Designing a minibinder against a DUF2958 domain-containing protein

How can a small helical protein grip a surface where acidic side chains surround aromatic rings? This is the problem posed by the target, a bacterial DUF2958 domain-containing protein. Burying a ring is generally favorable, but a carboxylate pulled away from water needs an opposite charge or a hydrogen bond donor in return. All structures and binding effects here are computed predictions, not measurements.

Target sequence: MKLLTKTLLNRFGAVGRQEESADPLVIAKFFNPTGAGTWYATEFDPDSKEFFGFVSIFGDHNDEWGYFSLAELESYQGKFGLGIERDLYFDEQRISEVVPGAKL

Starting binder sequence: MSLRERYARMSDEEVLYFIKGGGPSEEELEVLLAFLRENPDHFKKSRRFRVMAQRRLAEVRRQ

The two are predicted to dock like this:
């Protein structure tokens, strides 16, 4: 499935960088349907093609903020040949509303 | 005094100003990130500083 639509690209551009926020807005949520991993994207840089956001693989103390590229998400092949998917029912919301422990 | 010793003596406010206002070098950011990973509870805002330093380092490396 397409992870980064034109609508999302425009939305990331409109929101911009959120460096000064202690509770950033999550614009998109990606997940692994056949294994561990959820990516909460707060920013996207169209020049580097990297997201910034909160990455939760096992829901434990290793979950943390970081960079992850669009290419890394698109290239992932899980079980049954399934890739990373975008949560189509995800509405924009603050990181504290989805991962309370991730607030800065 | 080493960078690590210097960071260990800084207050939260001093580290904040260092990251935002001082224009730290790649090496200064690399050592700061290492210090923050090794000492995750040293500052009240250690997680925020680690994220800020990580972002600054990524920017420096892209330029």
């Amino acid at each position: 499935m397409k992870l980064l639509t034109k609508t999302l690209l425009n939305r990331f551009g409109a929101v911009g960088r959120q460096e000064e926020s202690a509770d950033p807005l999550v614009i998109a949520k990606f997940f692994n349907p056949t294994g561990a991993g959820t990516w909460y994207a707060t920013e996207f840089d169209p020049d580097s093609k990297e997201f910034f956001g909160f990455v939760s693989i096992f829901g434990d103390h290793n979950d943390e903020w970081g960079y992850f590229s669009l290419a890394e998400l698109e290239s992932y092949q899980g079980k049954f040949g399934l890739g990373i998917e975008r949560d189509l029912y995800f509405d924009e919301q603050r990181i504290s509303e989805v991962v309370p422990g991730a607030k800065l | 005094m080493s960078l690590r010793e210097r960071y260990a003596r800084m207050s939260d406010e001093e580290v904040l100003y260092f990251i935002k206002g001082g224009g730290p070098s790649e090496e200064e950011l690399e050592v700061l990130l290492a210090f923050l990973r090794e000492n995750p509870d040293h500052f009240k805002k250690s997680r925020r500083f680690r994220v800020m330093a990580q972002r600054r380092l990524a920017e420096v490396r892209r330029q």

At the outset, the binder's fourth helix provides most of the interface. Its Val51 rests against target Phe52, Trp65 and Leu104, with charged residues forming salt bridges on either side. Each mutant is made from, and compared with, the best design so far, called the parent sequence. All mutations are in the binder.

Do R47F, A58V and R62M together strengthen, weaken or preserve binding?

Result: They weaken it, by this prediction. In the parent's fourth helix, Arg47 pairs with target Glu64 and hydrogen bonds to the Gly101 backbone, Ala58 lies against target Tyr67, and Arg62 grazes target Glu50. The mutant cannot be placed reliably on the target. Lost positive charge may be responsible, and the parent is kept.

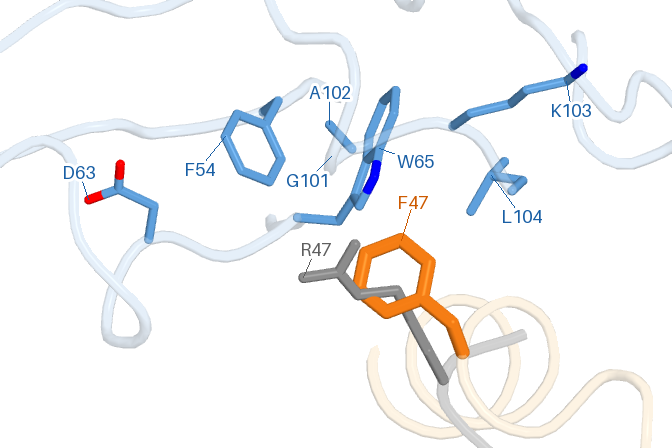
R47F near target Trp65, Gly101 and Leu104, with the old side chain gray, the new one orange and target residues blue. Each close-up shows one of several predicted models, with close polar atoms joined by dashes; the description keeps to bonds found in a majority of the models.

How do R47M, R48Y and E59F affect recognition of the target?

Result: Predicted recognition suffers. These fourth-helix mutations remove the charges that link binder Arg47 to target Glu64 and binder Glu59 to target Arg17. They also replace Arg48, which skims the target's acidic loop around Glu19 and Glu20. No dependable complex emerges to show which loss matters.

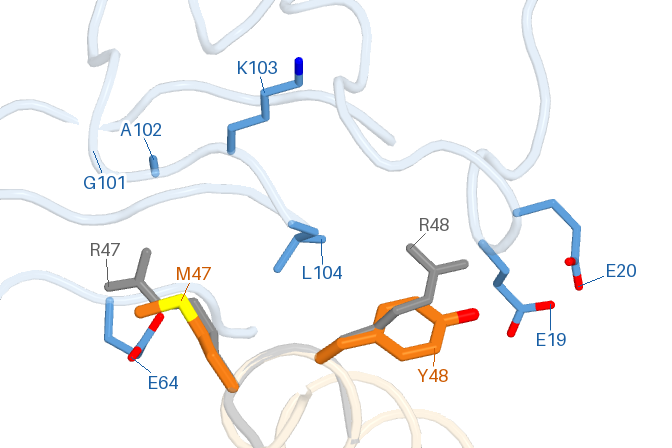
R47M and R48Y overlaid on the parent's pose, near target Glu19, Glu20, Glu64 and Leu104.

Should we worry that F49L might wreck binding?

Result: No, predicted binding seems unaffected. Although position 49 is on the fourth helix, neither phenylalanine nor leucine keeps in touch with the target. The parent sequence stands.

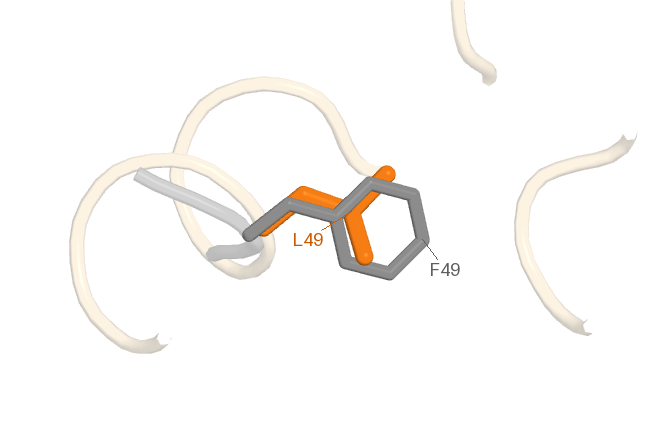
F49L, with no target residue close enough to draw.

Are K20R and R48F likely to strengthen, weaken or preserve binding?

Result: They are expected to weaken it. Binder Lys20, on the second helix, forms a salt bridge with target Glu20. Arginine keeps that charge, whereas Phe48 removes one beside the acidic loop. R48F is thus the likelier cause, though it is not tested alone and the mutant's placement is uncertain.

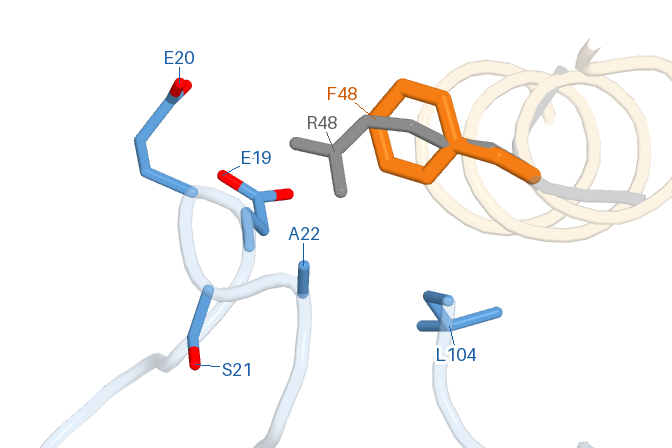
R48F overlaid on the parent's pose, beside target Glu19, Glu20, Ser21 and Ala22.

What do R50F and R55Q do to recognition?

Result: Modelled recognition worsens. In the parent, binder Arg50 pairs with target Glu64, while binder Arg55 bridges to target Glu19 and Glu43 and lies against Phe52 and Tyr67. Arginine suits such mixed surroundings, offering both charge and a flat packing surface. Neither replacement can form a salt bridge, and the mutant finds no convincing pose.

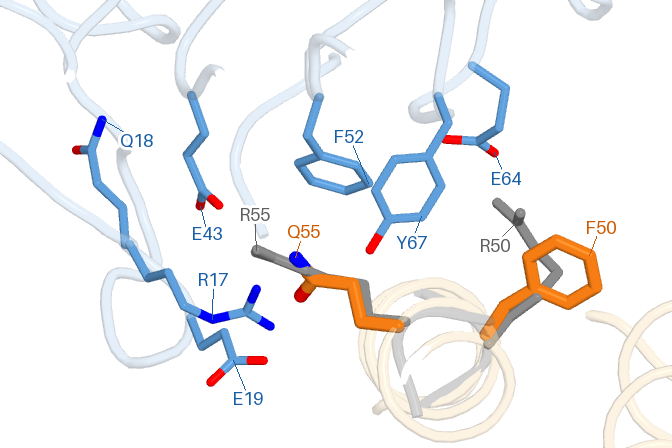
R55Q and R50F overlaid on the parent's pose, with target Glu19, Glu43, Phe52, Glu64 and Tyr67.

Is there reason to fear for binding with R48L, R50A and V51A?

Result: Yes, binding is predicted to worsen. The binder gives up its charge beside the acidic loop and Arg50's pairing with target Glu64. Alanine also offers less than valine to target Phe52, Trp65 and Leu104. With the new contacts unresolved, any of these could contribute, and the starting design remains the parent.

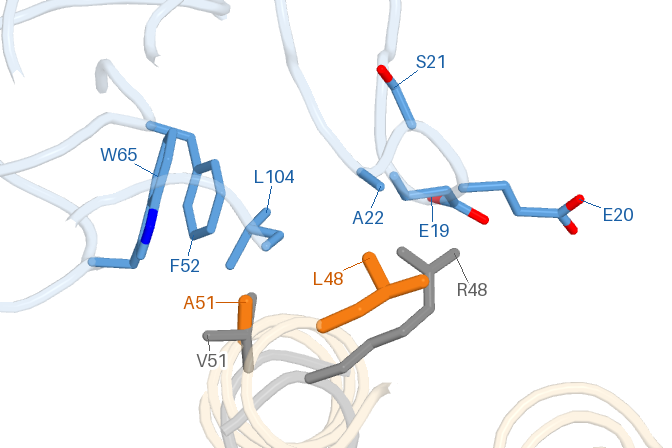
R48L and V51A near target Glu19, Glu20, Phe52, Trp65 and Leu104.

Would you expect V51M and Q54H to strengthen, weaken or preserve binding?

Result: They strengthen it, by this prediction. The binder shifts, and its Met51 keeps valine's contact with target Trp65 while exchanging Phe52 and Leu104 for Ala22 and Pro24. Where binder Gln54 only brushed the surface, His54 settles against target Trp65 and Leu104.

Elsewhere, binder Arg48 gains a hydrogen bond to the target's Glu20 backbone and binder Glu59 gains one to target Tyr67, while Arg47 loses its original partners. Fuller packing plausibly outweighs that loss, but neither mutation can be credited alone. Both enter the parent sequence.

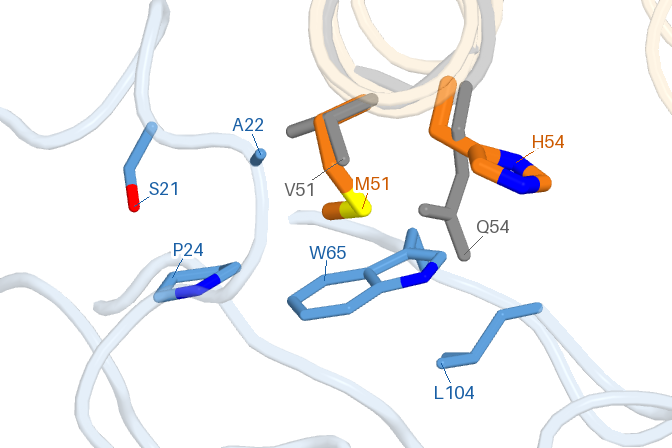
V51M and Q54H, with the old binder overlaid on the new pose, near target Ala22, Pro24, Trp65 and Leu104.

How does L16Y change the binder's recognition of the target?

Result: Predicted recognition improves. Leu16, on the second helix, has no lasting target contact, but tyrosine lies against target Glu20 and hydrogen bonds to it. A ring tipped with a hydroxyl seems well matched to glutamate's carbon stem and polar end. Binder Lys20 also gains a salt bridge with target Glu19. L16Y is carried forward.

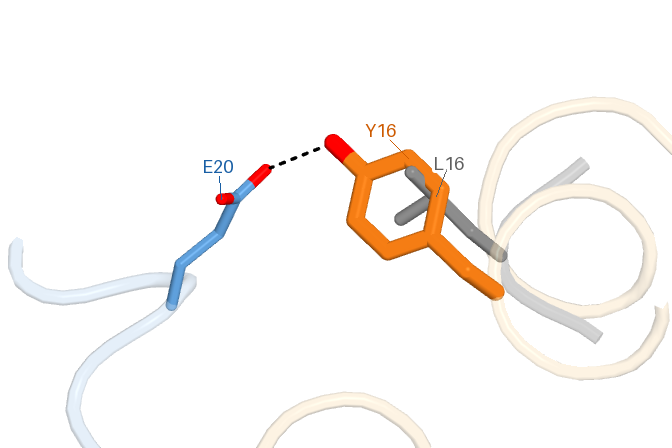
L16Y beside target Glu20.

Should R37D and R55Y make us worry about binding?

Result: Yes, predicted binding is far worse. In the current parent, Arg37 on the third helix hydrogen bonds to the target's Leu104 backbone, and Arg55 still pairs with target Glu43. The mutant has no trustworthy pose. Removing both arginines and adding an acid probably suits this acidic site poorly.

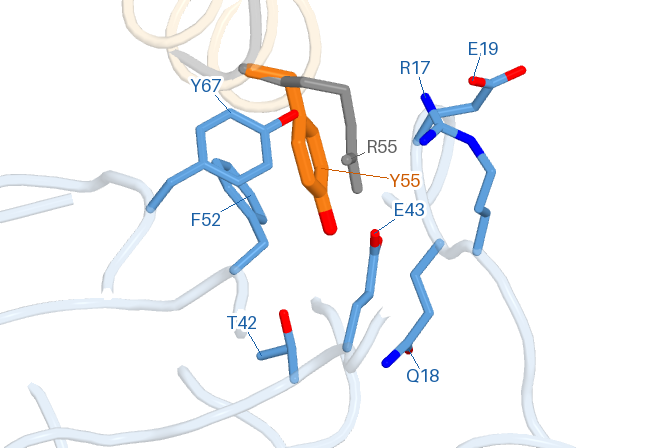
R55Y overlaid on the parent's pose, among target Glu19, Glu43, Phe52 and Tyr67.

Do A34E and R37E strengthen, weaken or preserve binding?

Result: They weaken it, as computed. Binder position 34 makes no stable contact before or after. Glu37 loses arginine's hydrogen bond to target Leu104, presumably because a carboxylate cannot donate one. A new bond from binder His54 to the target's Lys103 backbone apparently fails to compensate, so the parent stays.

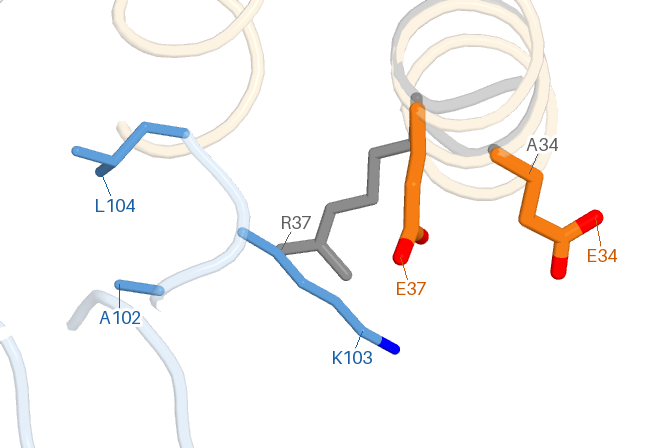
R37E and A34E with target Ala102, Lys103 and Leu104.

What is the effect of K20I and E59K on recognition?

Result: Predicted recognition suffers greatly. Isoleucine cannot reproduce binder Lys20's salt bridges with target Glu19 and Glu20. E59K replaces a hydrogen bond partner of target Tyr67 and may bring positive charge near target Arg17. Both explanations are inferences, since the mutant's position is unresolved.

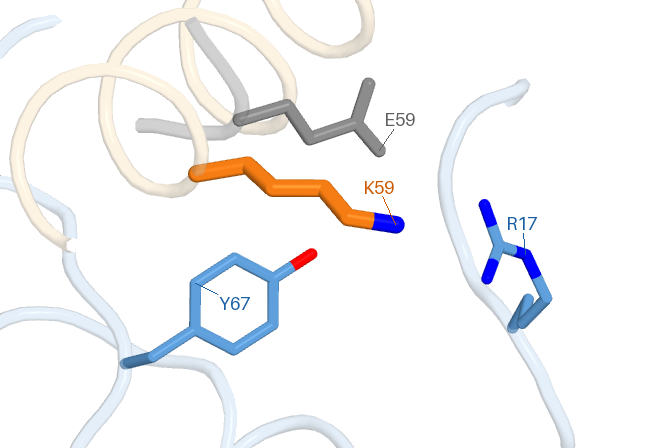
E59K near target Arg17 and Tyr67.

Might K20Y, R55L and R62M wreck binding?

Result: Yes, binding is expected to be much weaker. Each removes a charge that the parent pairs: Lys20 with target Glu19 and Glu20, Arg55 with target Glu43, and Arg62 with target Glu50. No reliable complex is found, consistent with a collective need for these salt bridges.

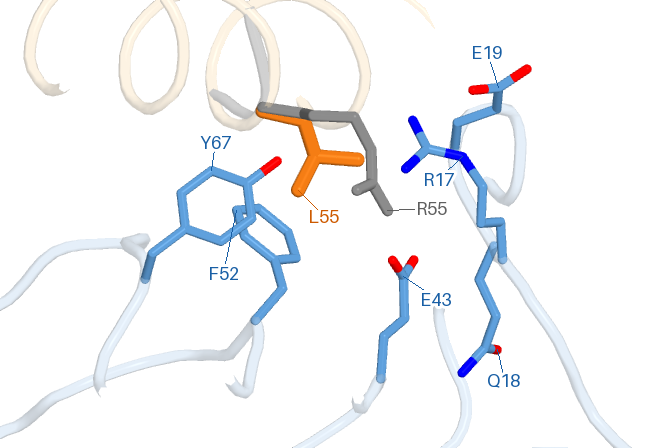
R55L overlaid on the parent's pose, near target Glu19, Glu43, Phe52 and Tyr67.

Will R37Q, R55W and R62K strengthen, weaken or preserve binding?

Result: They weaken it sharply, by this prediction, and leave the pose uncertain. Gln37 could still donate a hydrogen bond and Lys62 remains positive, but Trp55 puts a bulky neutral ring where arginine meets target Glu43. That makes R55W a reasonable suspect, though unproven.

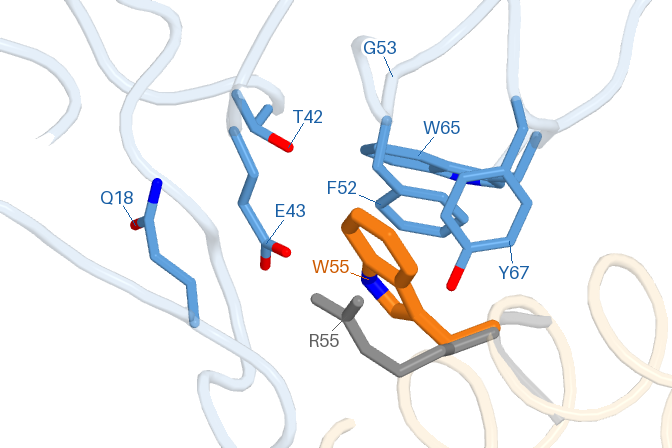
R55W overlaid on the parent's pose, among target Glu43, Phe52, Trp65 and Tyr67.

How well does the binder recognise its target after R37H, M51L and R62F?

Result: Far less well, according to the prediction. Branched leucine may not match binder Met51's reach across target Ala22, Pro24 and Trp65. Phe62 cannot form a salt bridge with target Glu50, and His37 may fall short of target Leu104. Without a credible pose, these remain possibilities.

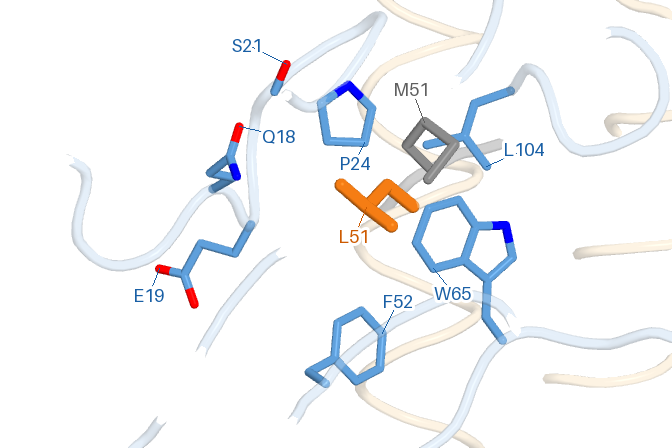
M51L near target Pro24, Phe52, Trp65 and Leu104.

Are M52R and R62L cause for concern about binding?

Result: Yes, predicted binding worsens greatly. In the parent, Met52 touches target Glu20, while Arg62 pairs with target Glu50 and rests on Tyr67. The mutant keeps the same net charge yet has no settled placement, suggesting that where a charge sits matters. The parent is unchanged.

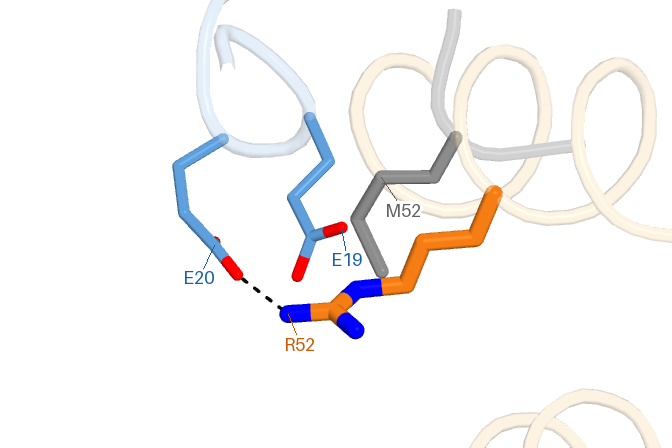
M52R beside target Glu19 and Glu20.

What is your estimate for S46N, F49L and M52L: stronger, weaker or preserved binding?

Result: Stronger, by this prediction. Binder positions 46 and 49 make no persistent contact in either design, and Leu52 only skims target Glu19 and Glu20. Binder Arg47 gains a salt bridge with target Asp23, while Arg48 stops packing against target Glu20. The new bridge may help, but the contacts do not single out a mutation. All three are carried forward.

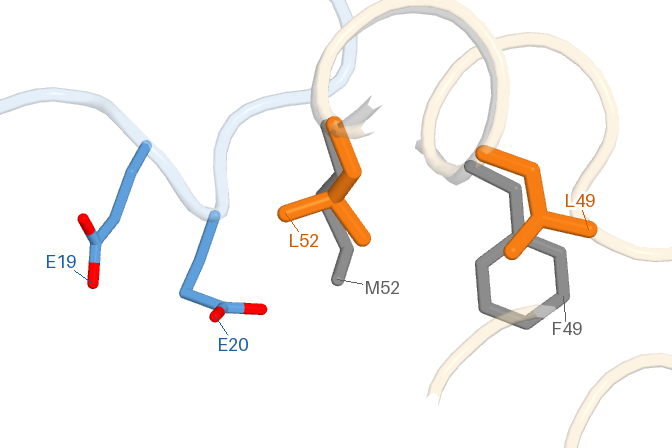
M52L and F49L with target Glu19 and Glu20.

What happens to recognition with D12E and L29A?

Result: Modelled recognition improves, and both join the parent sequence. These positions, on the second and third helices, have no sustained target contact before or after. Binder Ala58 newly meets target Gly66, but the contacts do not clearly explain the gain.

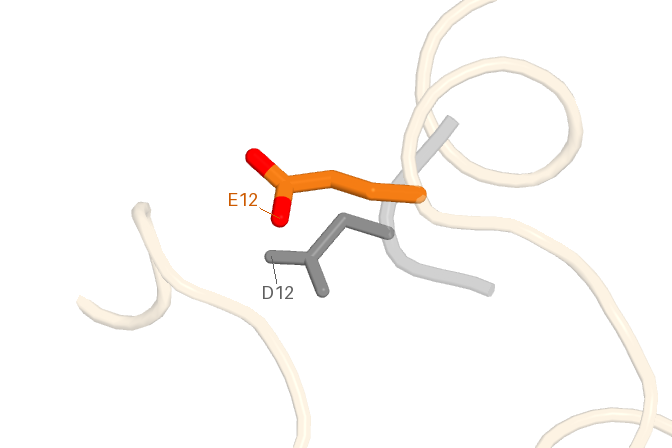
D12E, with no target residue near enough to show.

Should we fear that A34E, K45Q and E59F will damage binding?

Result: No, predicted binding stays about the same. Binder positions 34 and 45 keep no steady hold on the target either way. Phe59 only grazes target Tyr67, where glutamate packed, and binder His54 loses its packing with target Leu104. These changes appear tolerable together, but the parent is retained.

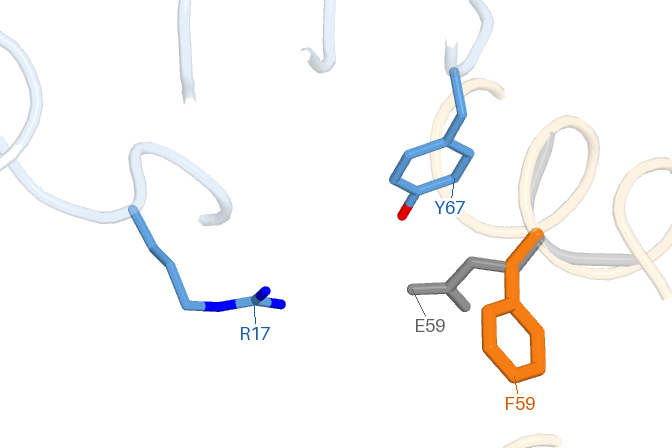
E59F near target Arg17 and Tyr67.

The best design carries D12E, L16Y, L29A, S46N, F49L, V51M, M52L and Q54H. It is predicted to bind far better than the start, with a confidently modelled interface.

Final sequence: MSLRERYARMSEEEVYYFIKGGGPSEEEAEVLLAFLRENPDHFKKNRRLRMLAHRRLAEVRRQ

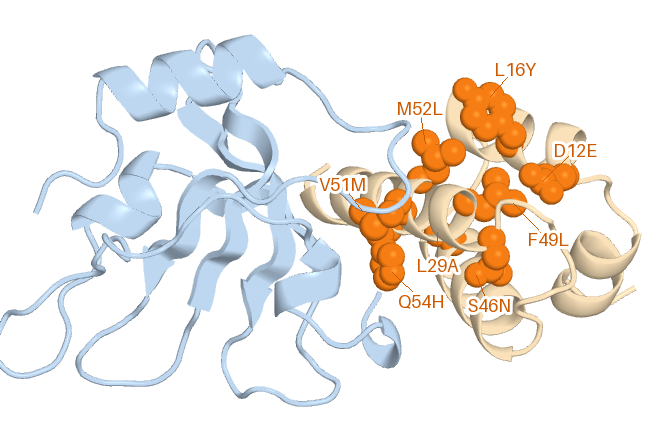
The final complex, with the target pale blue, the binder pale orange and side chains that differ from the start as orange spheres.

What does this target want from a binder? The predictions favor a helix with a well-packed centre: flexible, nonpolar Met51 against target Ala22, Pro24 and Trp65, a polar ring at His54 against target Trp65 and Leu104, and small Ala58 over target Gly66 and Tyr67. From the second helix, Tyr16 supplies packing and a hydrogen bond to target Glu20.

Around that centre, they favor well-placed positive charges. Binder Lys20, Arg47 and Arg48 serve the target's acidic loop, while binder Arg55, Arg61 and Arg62 meet target Glu43, Glu64 and Glu50, respectively. Binder positions 49 and 59 appear to tolerate some change. The predictions argue against an acid at binder position 37 and against trading interface arginines or lysine for neutral side chains, especially at positions 55 and 62, although all that evidence comes from combined mutations.